# Designing a nanobody against ribosomal protein uL23

The target is the bacterial large ribosomal subunit protein uL23.

Target sequence: MKHPTQVIVRPLITEKGTMLRMLHNQYLFEVADDATKIDIKHALKQLYNVDAVKVRTMWVKPKPKRFGMRSQGYTKAWKKAIVTLKPDQTIEDFNL

Starting nanobody, numbered sequentially along the chain: QGQLVESGGGLVQPGGSLRLSCADAGDTSGVFYRAWYRQAPGKERELVARIWLNGITEYADFVKGRFTISRDNAKSTLYLQMNSLKPEDTAMYYCARKQYDESASGLKTYWGQGTRVTVSA

Co-folded model of the target and the binder:
Amino acid sequence: MKHPTQVIVRPLITEKGTMLRMLHNQYLFEVADDATKIDIKHALKQLYNVDAVKVRTMWVKPKPKRFGMRSQGYTKAWKKAIVTLKPDQTIEDFNL
Amino acid sequence: QGQLVESGGGLVQPGGSLRLSCADAGDTSGVFYRAWYRQAPGKERELVARIWLNGITEYADFVKGRFTISRDNAKSTLYLQMNSLKPEDTAMYYCARKQYDESASGLKTYWGQGTRVTVSA
Repeated sequence: MKHPTQVIVRPLITEKGTMLRMLHNQYLFEVADDATKIDIKHALKQLYNVDAVKVRTMWVKPKPKRFGMRSQGYTKAWKKAIVTLKPDQTIEDFNL
Repeated sequence: QGQLVESGGGLVQPGGSLRLSCADAGDTSGVFYRAWYRQAPGKERELVARIWLNGITEYADFVKGRFTISRDNAKSTLYLQMNSLKPEDTAMYYCARKQYDESASGLKTYWGQGTRVTVSA
């Protein structure tokens, strides 16, 4: 069984993500490449004792790396999760 | 709990530099992130910087550009390089490790006792 700290890699704290969190109780994460929606729900329950009512995942595409005007390879694809929590639940690690 | 020990605090002039260290002898399996927090007199403890398990770093807005968090996993030591110090940086600085604890059924934060940083002329 994958350790919950390996399933949930980190929160994604962006301007858009902050708006989604405040307006729709949606929390953005980077998650393990092989994490399923069920894995993510379980990991969040284990780590934060929160209940995810909806989980969506998507891949963030590789992007060219730049060195001056030349590309030097690509960034790694990674999996993003958008997690909707029960209305009365929050995750404090999103407060910077 | 007594496994995190900060050092490197002291008195420094405005514009000066300090490097804080945190020795962590505890079991680090299950670490989610390690962090520096600070608490000025009469204020709430606040995050300064953190480093996630995968090495990604984040900084509070007030310290971005002046402080750098880093770690040496071989020595189990966390660092905070503090440059261009200002009087408002005066505070007790705490090392923290946030870790999943199966017996507690959740994340638990382990705190050091703190090291004092004073920035004054």

All structures and binding effects here are computer predictions, not measurements.

## Round 1: R50S

Is the R50S variant predicted to bind worse than the starting design, our first reference?

Result: Yes, far worse. Arg50, in the nanobody's CDR2 loop, forms a salt bridge with target Asp93 and hydrogen bonds to its backbone. With serine there, the model finds no convincing way to dock the nanobody. A short, neutral side chain probably lacks both the reach and the charge to hold the aspartate.

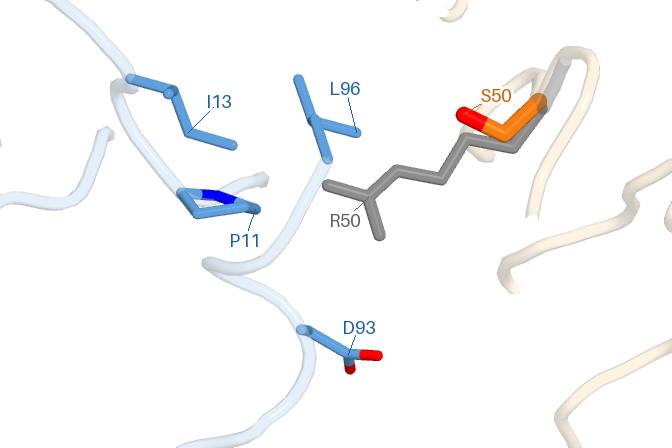
R50S laid onto the earlier design's pose, with the old side chain gray, the new one orange, and target Pro11, Ile13, Asp93 and Leu96 blue. These views use one predicted model apiece and draw its polar contacts as dashes; the description keeps to bonds found in a majority of the models.

## Round 2: L107I

Does L107I cost us anything in predicted binding?

Result: Yes, a great deal. Leu107 in CDR3 rests against target Leu47 and Tyr48, and its backbone hydrogen bonds to that of Leu47. The isoleucine variant cannot be placed reliably. Isoleucine is similarly hydrophobic but branches closer to the backbone, so shape is the likely problem.

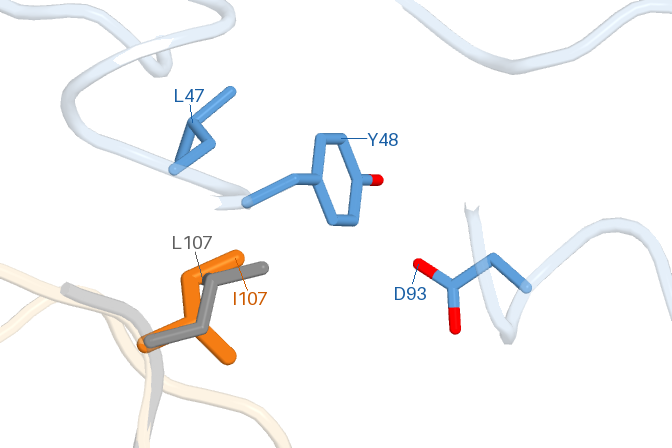
L107I beside target Leu47, Tyr48 and Asp93.

## Round 3: S105T

How does S105T look for binding?

Result: Unremarkable, with predicted binding about the same, so the reference keeps serine. Ser105 in CDR3 only grazes target Gln46, and threonine does likewise. Its extra methyl group seems to find nothing useful to touch.

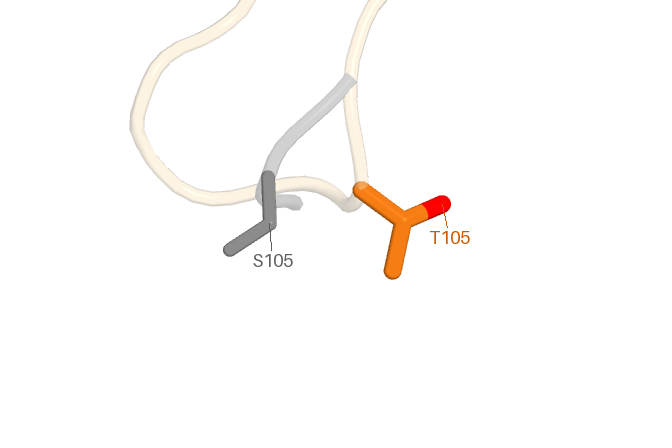
S105T, with no target residue close enough to be drawn.

## Round 4: L107V

Is the L107V variant expected to bind worse than the reference?

Result: Yes, much worse. Where leucine nestles against target Leu47 and Tyr48, valine leaves the complex without a dependable arrangement. It is shorter than leucine and branches early, like isoleucine, which again suggests that being hydrophobic is not enough at this CDR3 position.

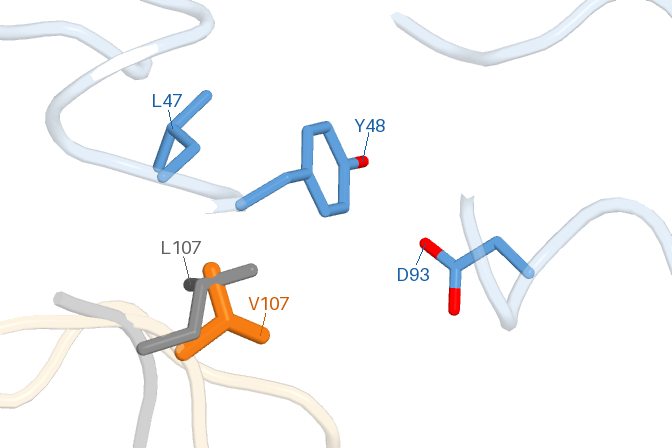
L107V with target Leu47, Tyr48 and Asp93.

## Round 5: S105P

Does S105P cost us anything in binding to the target?

Result: No, it gains predicted binding and becomes the reference. Serine only brushes target Gln46, and proline is in similarly light contact with Lys45 and Gln46. Next door, however, nanobody Gly106 gains a backbone-to-backbone hydrogen bond with Gln46. Proline restricts the backbone, so it may help by holding CDR3 in a shape that allows this bond.

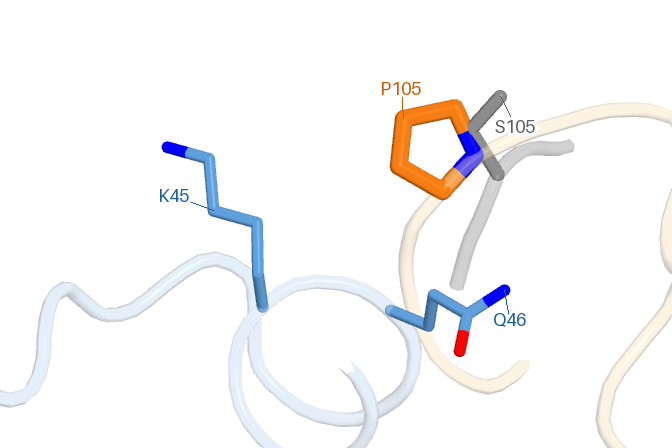
S105P near target Lys45 and Gln46.

## Round 6: Y100Q

How does Y100Q look for binding?

Result: Neutral, with little change predicted, and tyrosine stays. In the reference, Tyr100 of CDR3 lies against target Pro4, Gln46 and Leu47 and hydrogen bonds to Gln46. Glutamine still meets Pro4 and Leu47 but lets go of Gln46. Apparently neither the aromatic ring nor that hydrogen bond is essential.

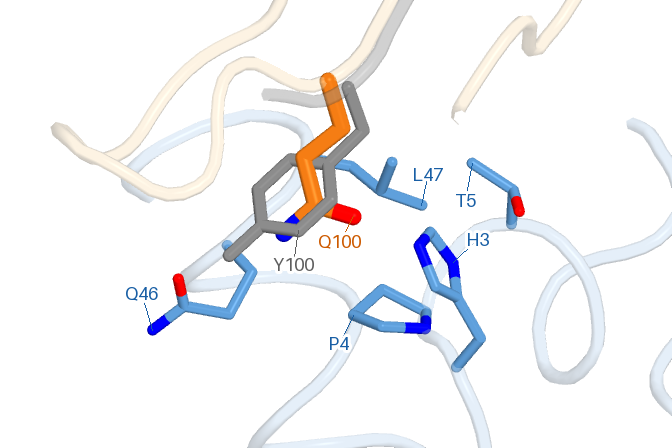
Y100Q among target His3, Pro4, Thr5, Gln46 and Leu47.

## Round 7: F32S

Is the F32S variant predicted to bind worse than the reference?

Result: Yes, by a wide margin. Phe32 in CDR1 sits in a largely hydrophobic patch formed by target Thr5, Ile8, Leu47 and Tyr48. With serine, no trustworthy complex emerges. A small polar side chain presumably cannot cover the surface that the ring buries.

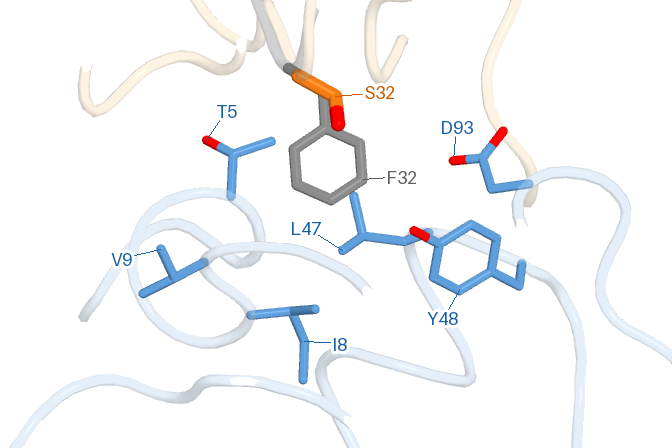
F32S with target residues including Thr5, Ile8, Leu47 and Tyr48.

## Round 8: L107Y

Does L107Y cost us any predicted binding?

Result: Yes, the loss is large. Leucine's fit against target Leu47 and Tyr48 gives way to an uncertain placement of the whole nanobody. Tyrosine may be too bulky for this CDR3 spot. With isoleucine and valine also faring badly, the site appears to prefer leucine's particular length and shape.

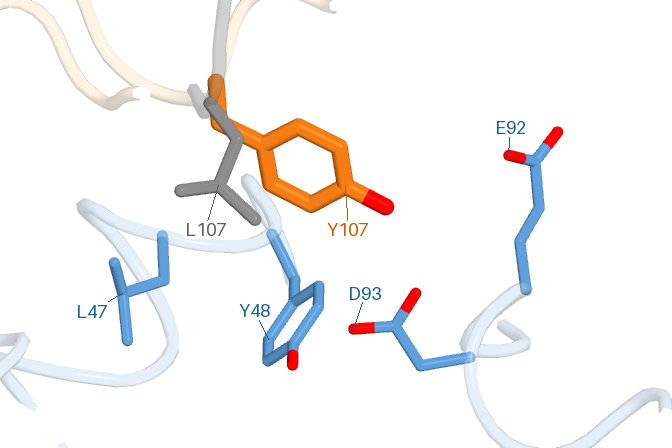
L107Y beside target Leu47, Tyr48, Glu92 and Asp93.

## Round 9: W52L

How does W52L look for binding?

Result: Poor; predicted binding deteriorates sharply. Trp52 in CDR2 lies against target Arg10, Pro11 and Asp93, whereas the leucine variant has no clear binding position. A broad, flat ring makes a good partner for arginine and proline, and leucine probably cannot span the same surface.

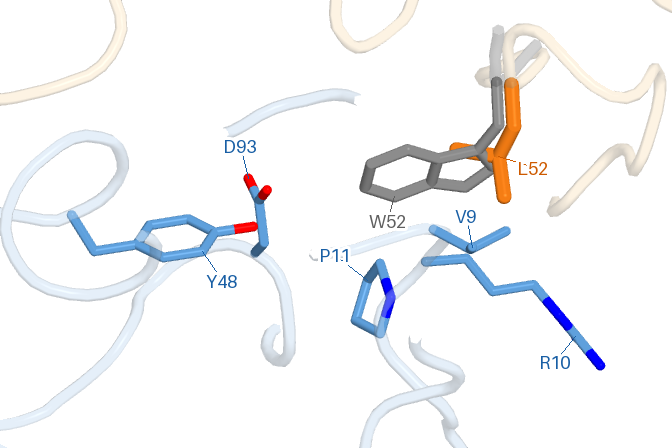
W52L with target Val9, Arg10, Pro11, Tyr48 and Asp93.

## Round 10: Y100T

Is the Y100T variant worse at binding than the reference?

Result: No, it is predicted to be better, and Y100T joins S105P in the reference. Threonine gives up tyrosine's contacts with target Pro4, Gln46 and Leu47, hydrogen bond included, and leans on His3 instead. These contacts do not explain the gain. A compact side chain might suit the CDR3 loop better than tyrosine or glutamine, but that is a guess.

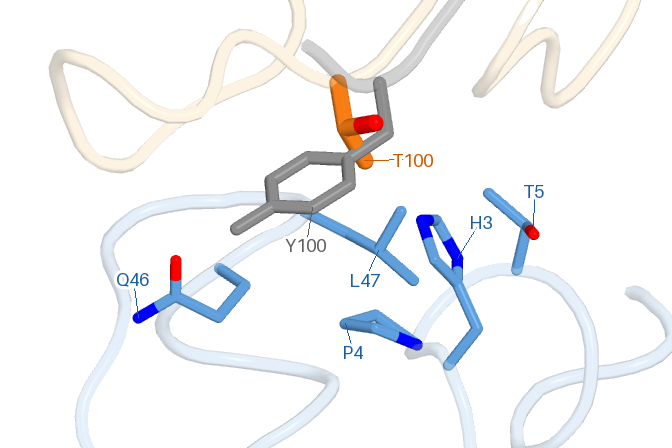
Y100T near target His3, Pro4, Thr5, Gln46 and Leu47.

## Round 11: L53Y

Does L53Y cost us anything in binding to the target?

Result: Yes, predicted binding weakens, so leucine stays. Leu53 in CDR2 touches target Thr5. Tyrosine keeps that contact and also reaches Gln6, forming a hydrogen bond with it. Nothing in these contacts accounts for the loss, although an exposed hydrogen bond often earns little because it merely replaces bonds to water.

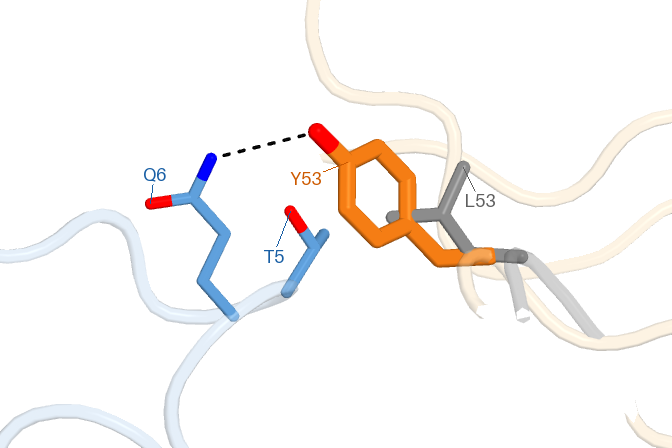
L53Y beside target Thr5 and Gln6.

## Round 12: F32L+T100V

How does F32L+T100V look for binding?

Result: Poor, with a steep fall in predicted binding. In CDR1, Leu32 keeps phenylalanine's contacts with target Thr5 and Leu47 but loses Ile8 and Tyr48. In CDR3, Val100 still touches target His3 and adds Leu47. Meanwhile, nanobody Trp52 trades target Arg10 for Asp93. An underfilled hydrophobic patch would agree with the F32S result, but neither of these substitutions is tested alone.

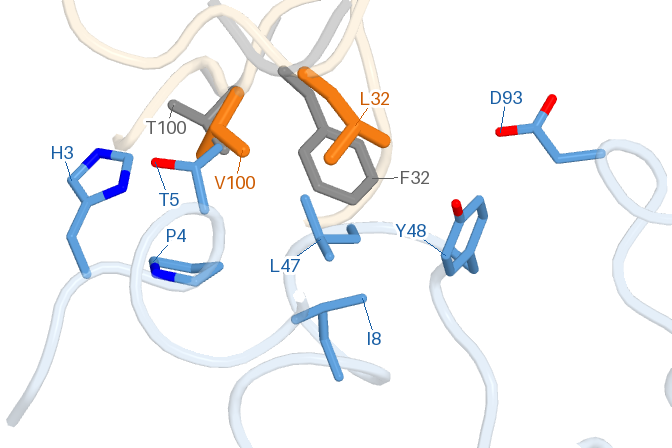
F32L+T100V with target residues including His3, Thr5, Ile8, Leu47 and Tyr48.

## Round 13: T100S+G106E

Is the T100S+G106E variant expected to bind worse than the reference?

Result: Yes, far worse. In the reference's CDR3, Thr100 touches target His3 and Gly106 hydrogen bonds to the backbone of target Gln46. The variant gives no reliable structure for comparison. Glycine permits backbone shapes and close approaches that glutamate may not, though losing threonine's methyl group could also contribute.

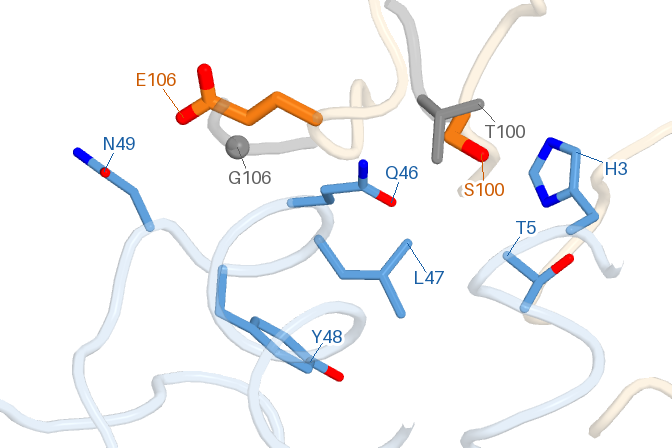
T100S+G106E with target residues including His3, Gln46, Leu47 and Asn49.

## Round 14: V31I+I56D

Does V31I+I56D cost us anything in binding?

Result: No, predicted binding improves, and both substitutions enter the reference. Position 31 in CDR1 only skims target Thr5, as either valine or isoleucine. In CDR2, Asp56 keeps isoleucine's contact with target Arg10 and adds a salt bridge to it, and nanobody Glu58 now forms a salt bridge with the same arginine.

This charge pairing plausibly outweighs the drawback of placing Asp56 near target Glu30, which is also negative. Because the substitutions arrive together, however, neither can take the credit alone.

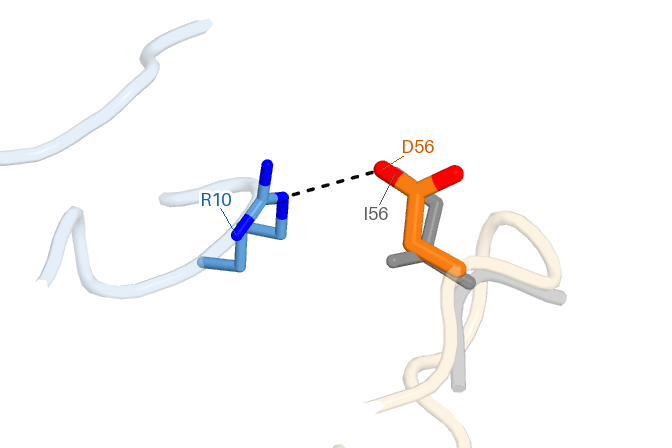
I56D beside target Arg10.

## Round 15: I31S+Y33R

How does I31S+Y33R look for binding?

Result: Unfavorable; computed binding drops a long way. In CDR1, Ile31 makes only glancing contact with target Thr5, while Tyr33 presses against target Asp93 and hydrogen bonds to it. The variant does not settle into a credible complex. Arginine might seem a natural partner for aspartate, but it could fit poorly or repel nanobody Arg50, which already engages Asp93. An effect of I31S cannot be ruled out.

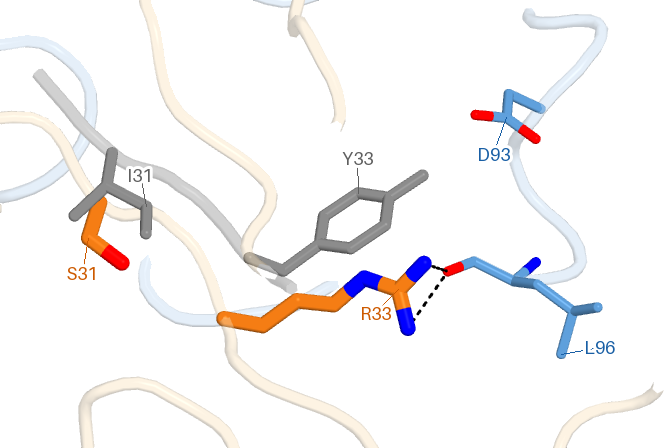
I31S+Y33R with target Asp93 and Leu96.

## Round 16: Y33L+R50Y

Is the Y33L+R50Y variant predicted to bind worse than the reference?

Result: Yes, much worse. Tyr33 in CDR1 and Arg50 in CDR2 both hold target Asp93, and without them the model cannot position the nanobody with any certainty. Leucine has no hydroxyl for a hydrogen bond, and tyrosine has no positive charge for a salt bridge. Losing the grip on Asp93 is the likely cause, though each substitution's share is unknown.

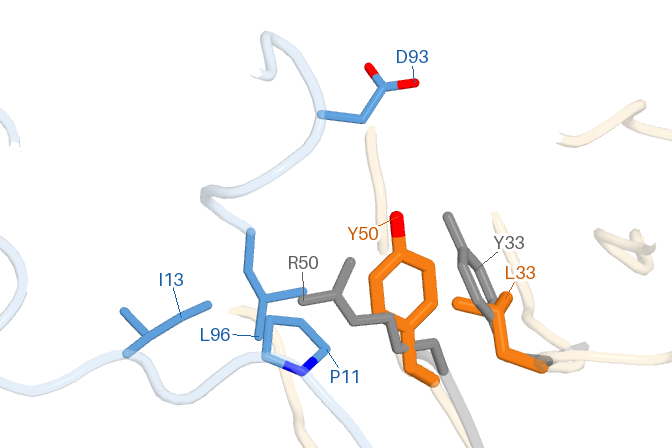
Y33L+R50Y near target Pro11, Ile13, Asp93 and Leu96.

## Round 17: G106D

Does G106D cost us any predicted binding?

Result: Yes, the cost is heavy, and the reference stands. Gly106 in CDR3 pairs its backbone with that of target Gln46, while the aspartate variant has no well-defined place on the target. An added side chain may crowd the interface or distort the loop, which would also fit round 13. Only acidic replacements are tried here, so charge could be the problem too.

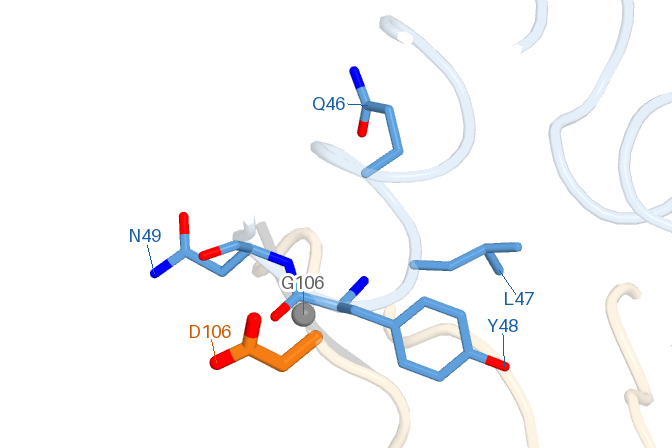
G106D beside target Gln46, Leu47, Tyr48 and Asn49.

## The final design

The best design is the reference from round 14, carrying V31I+I56D+Y100T+S105P. It is predicted to bind far better than the starting nanobody, with moderate confidence in the modelled interface.

Final sequence: QGQLVESGGGLVQPGGSLRLSCADAGDTSGIFYRAWYRQAPGKERELVARIWLNGDTEYADFVKGRFTISRDNAKSTLYLQMNSLKPEDTAMYYCARKQTDESAPGLKTYWGQGTRVTVSA

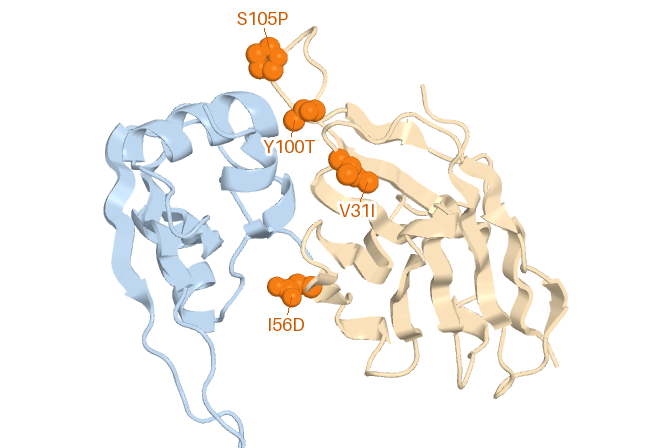
The whole final complex, with the target pale blue, the nanobody pale orange and the side chains that differ from the start as orange spheres.

## What uL23 wants from a binder

The predictions favor closely fitted hydrophobic side chains. Nanobody Phe32 lays an aromatic ring over target Thr5, Ile8, Leu47 and Tyr48, and Leu107 joins it against Leu47 and Tyr48. Nanobody Trp52 supplies a broad ring for target Arg10 and Pro11.

They also favor complementary charges. Target Asp93 is best served by a positive Arg50 and a hydrogen-bonding Tyr33 on the nanobody. Target Arg10 pairs with the nanobody's acidic Asp56 and Glu58, although the benefit of I56D is seen only alongside V31I.

In CDR3, backbone fit appears to matter as well. Gly106 and Leu107 hydrogen bond to the backbones of target Gln46 and Leu47, respectively, and proline at 105 may support that arrangement. At position 100, a compact threonine is favored over tyrosine despite touching less of the target.

The predictions argue against shrinking nanobody Phe32 or Trp52, reshaping Leu107, putting an acidic residue at 106 or disturbing the partners of target Asp93. They also discourage tyrosine at 53, despite its added hydrogen bond. The favored binder keeps its anchors intact and finds its gains at the positions around them.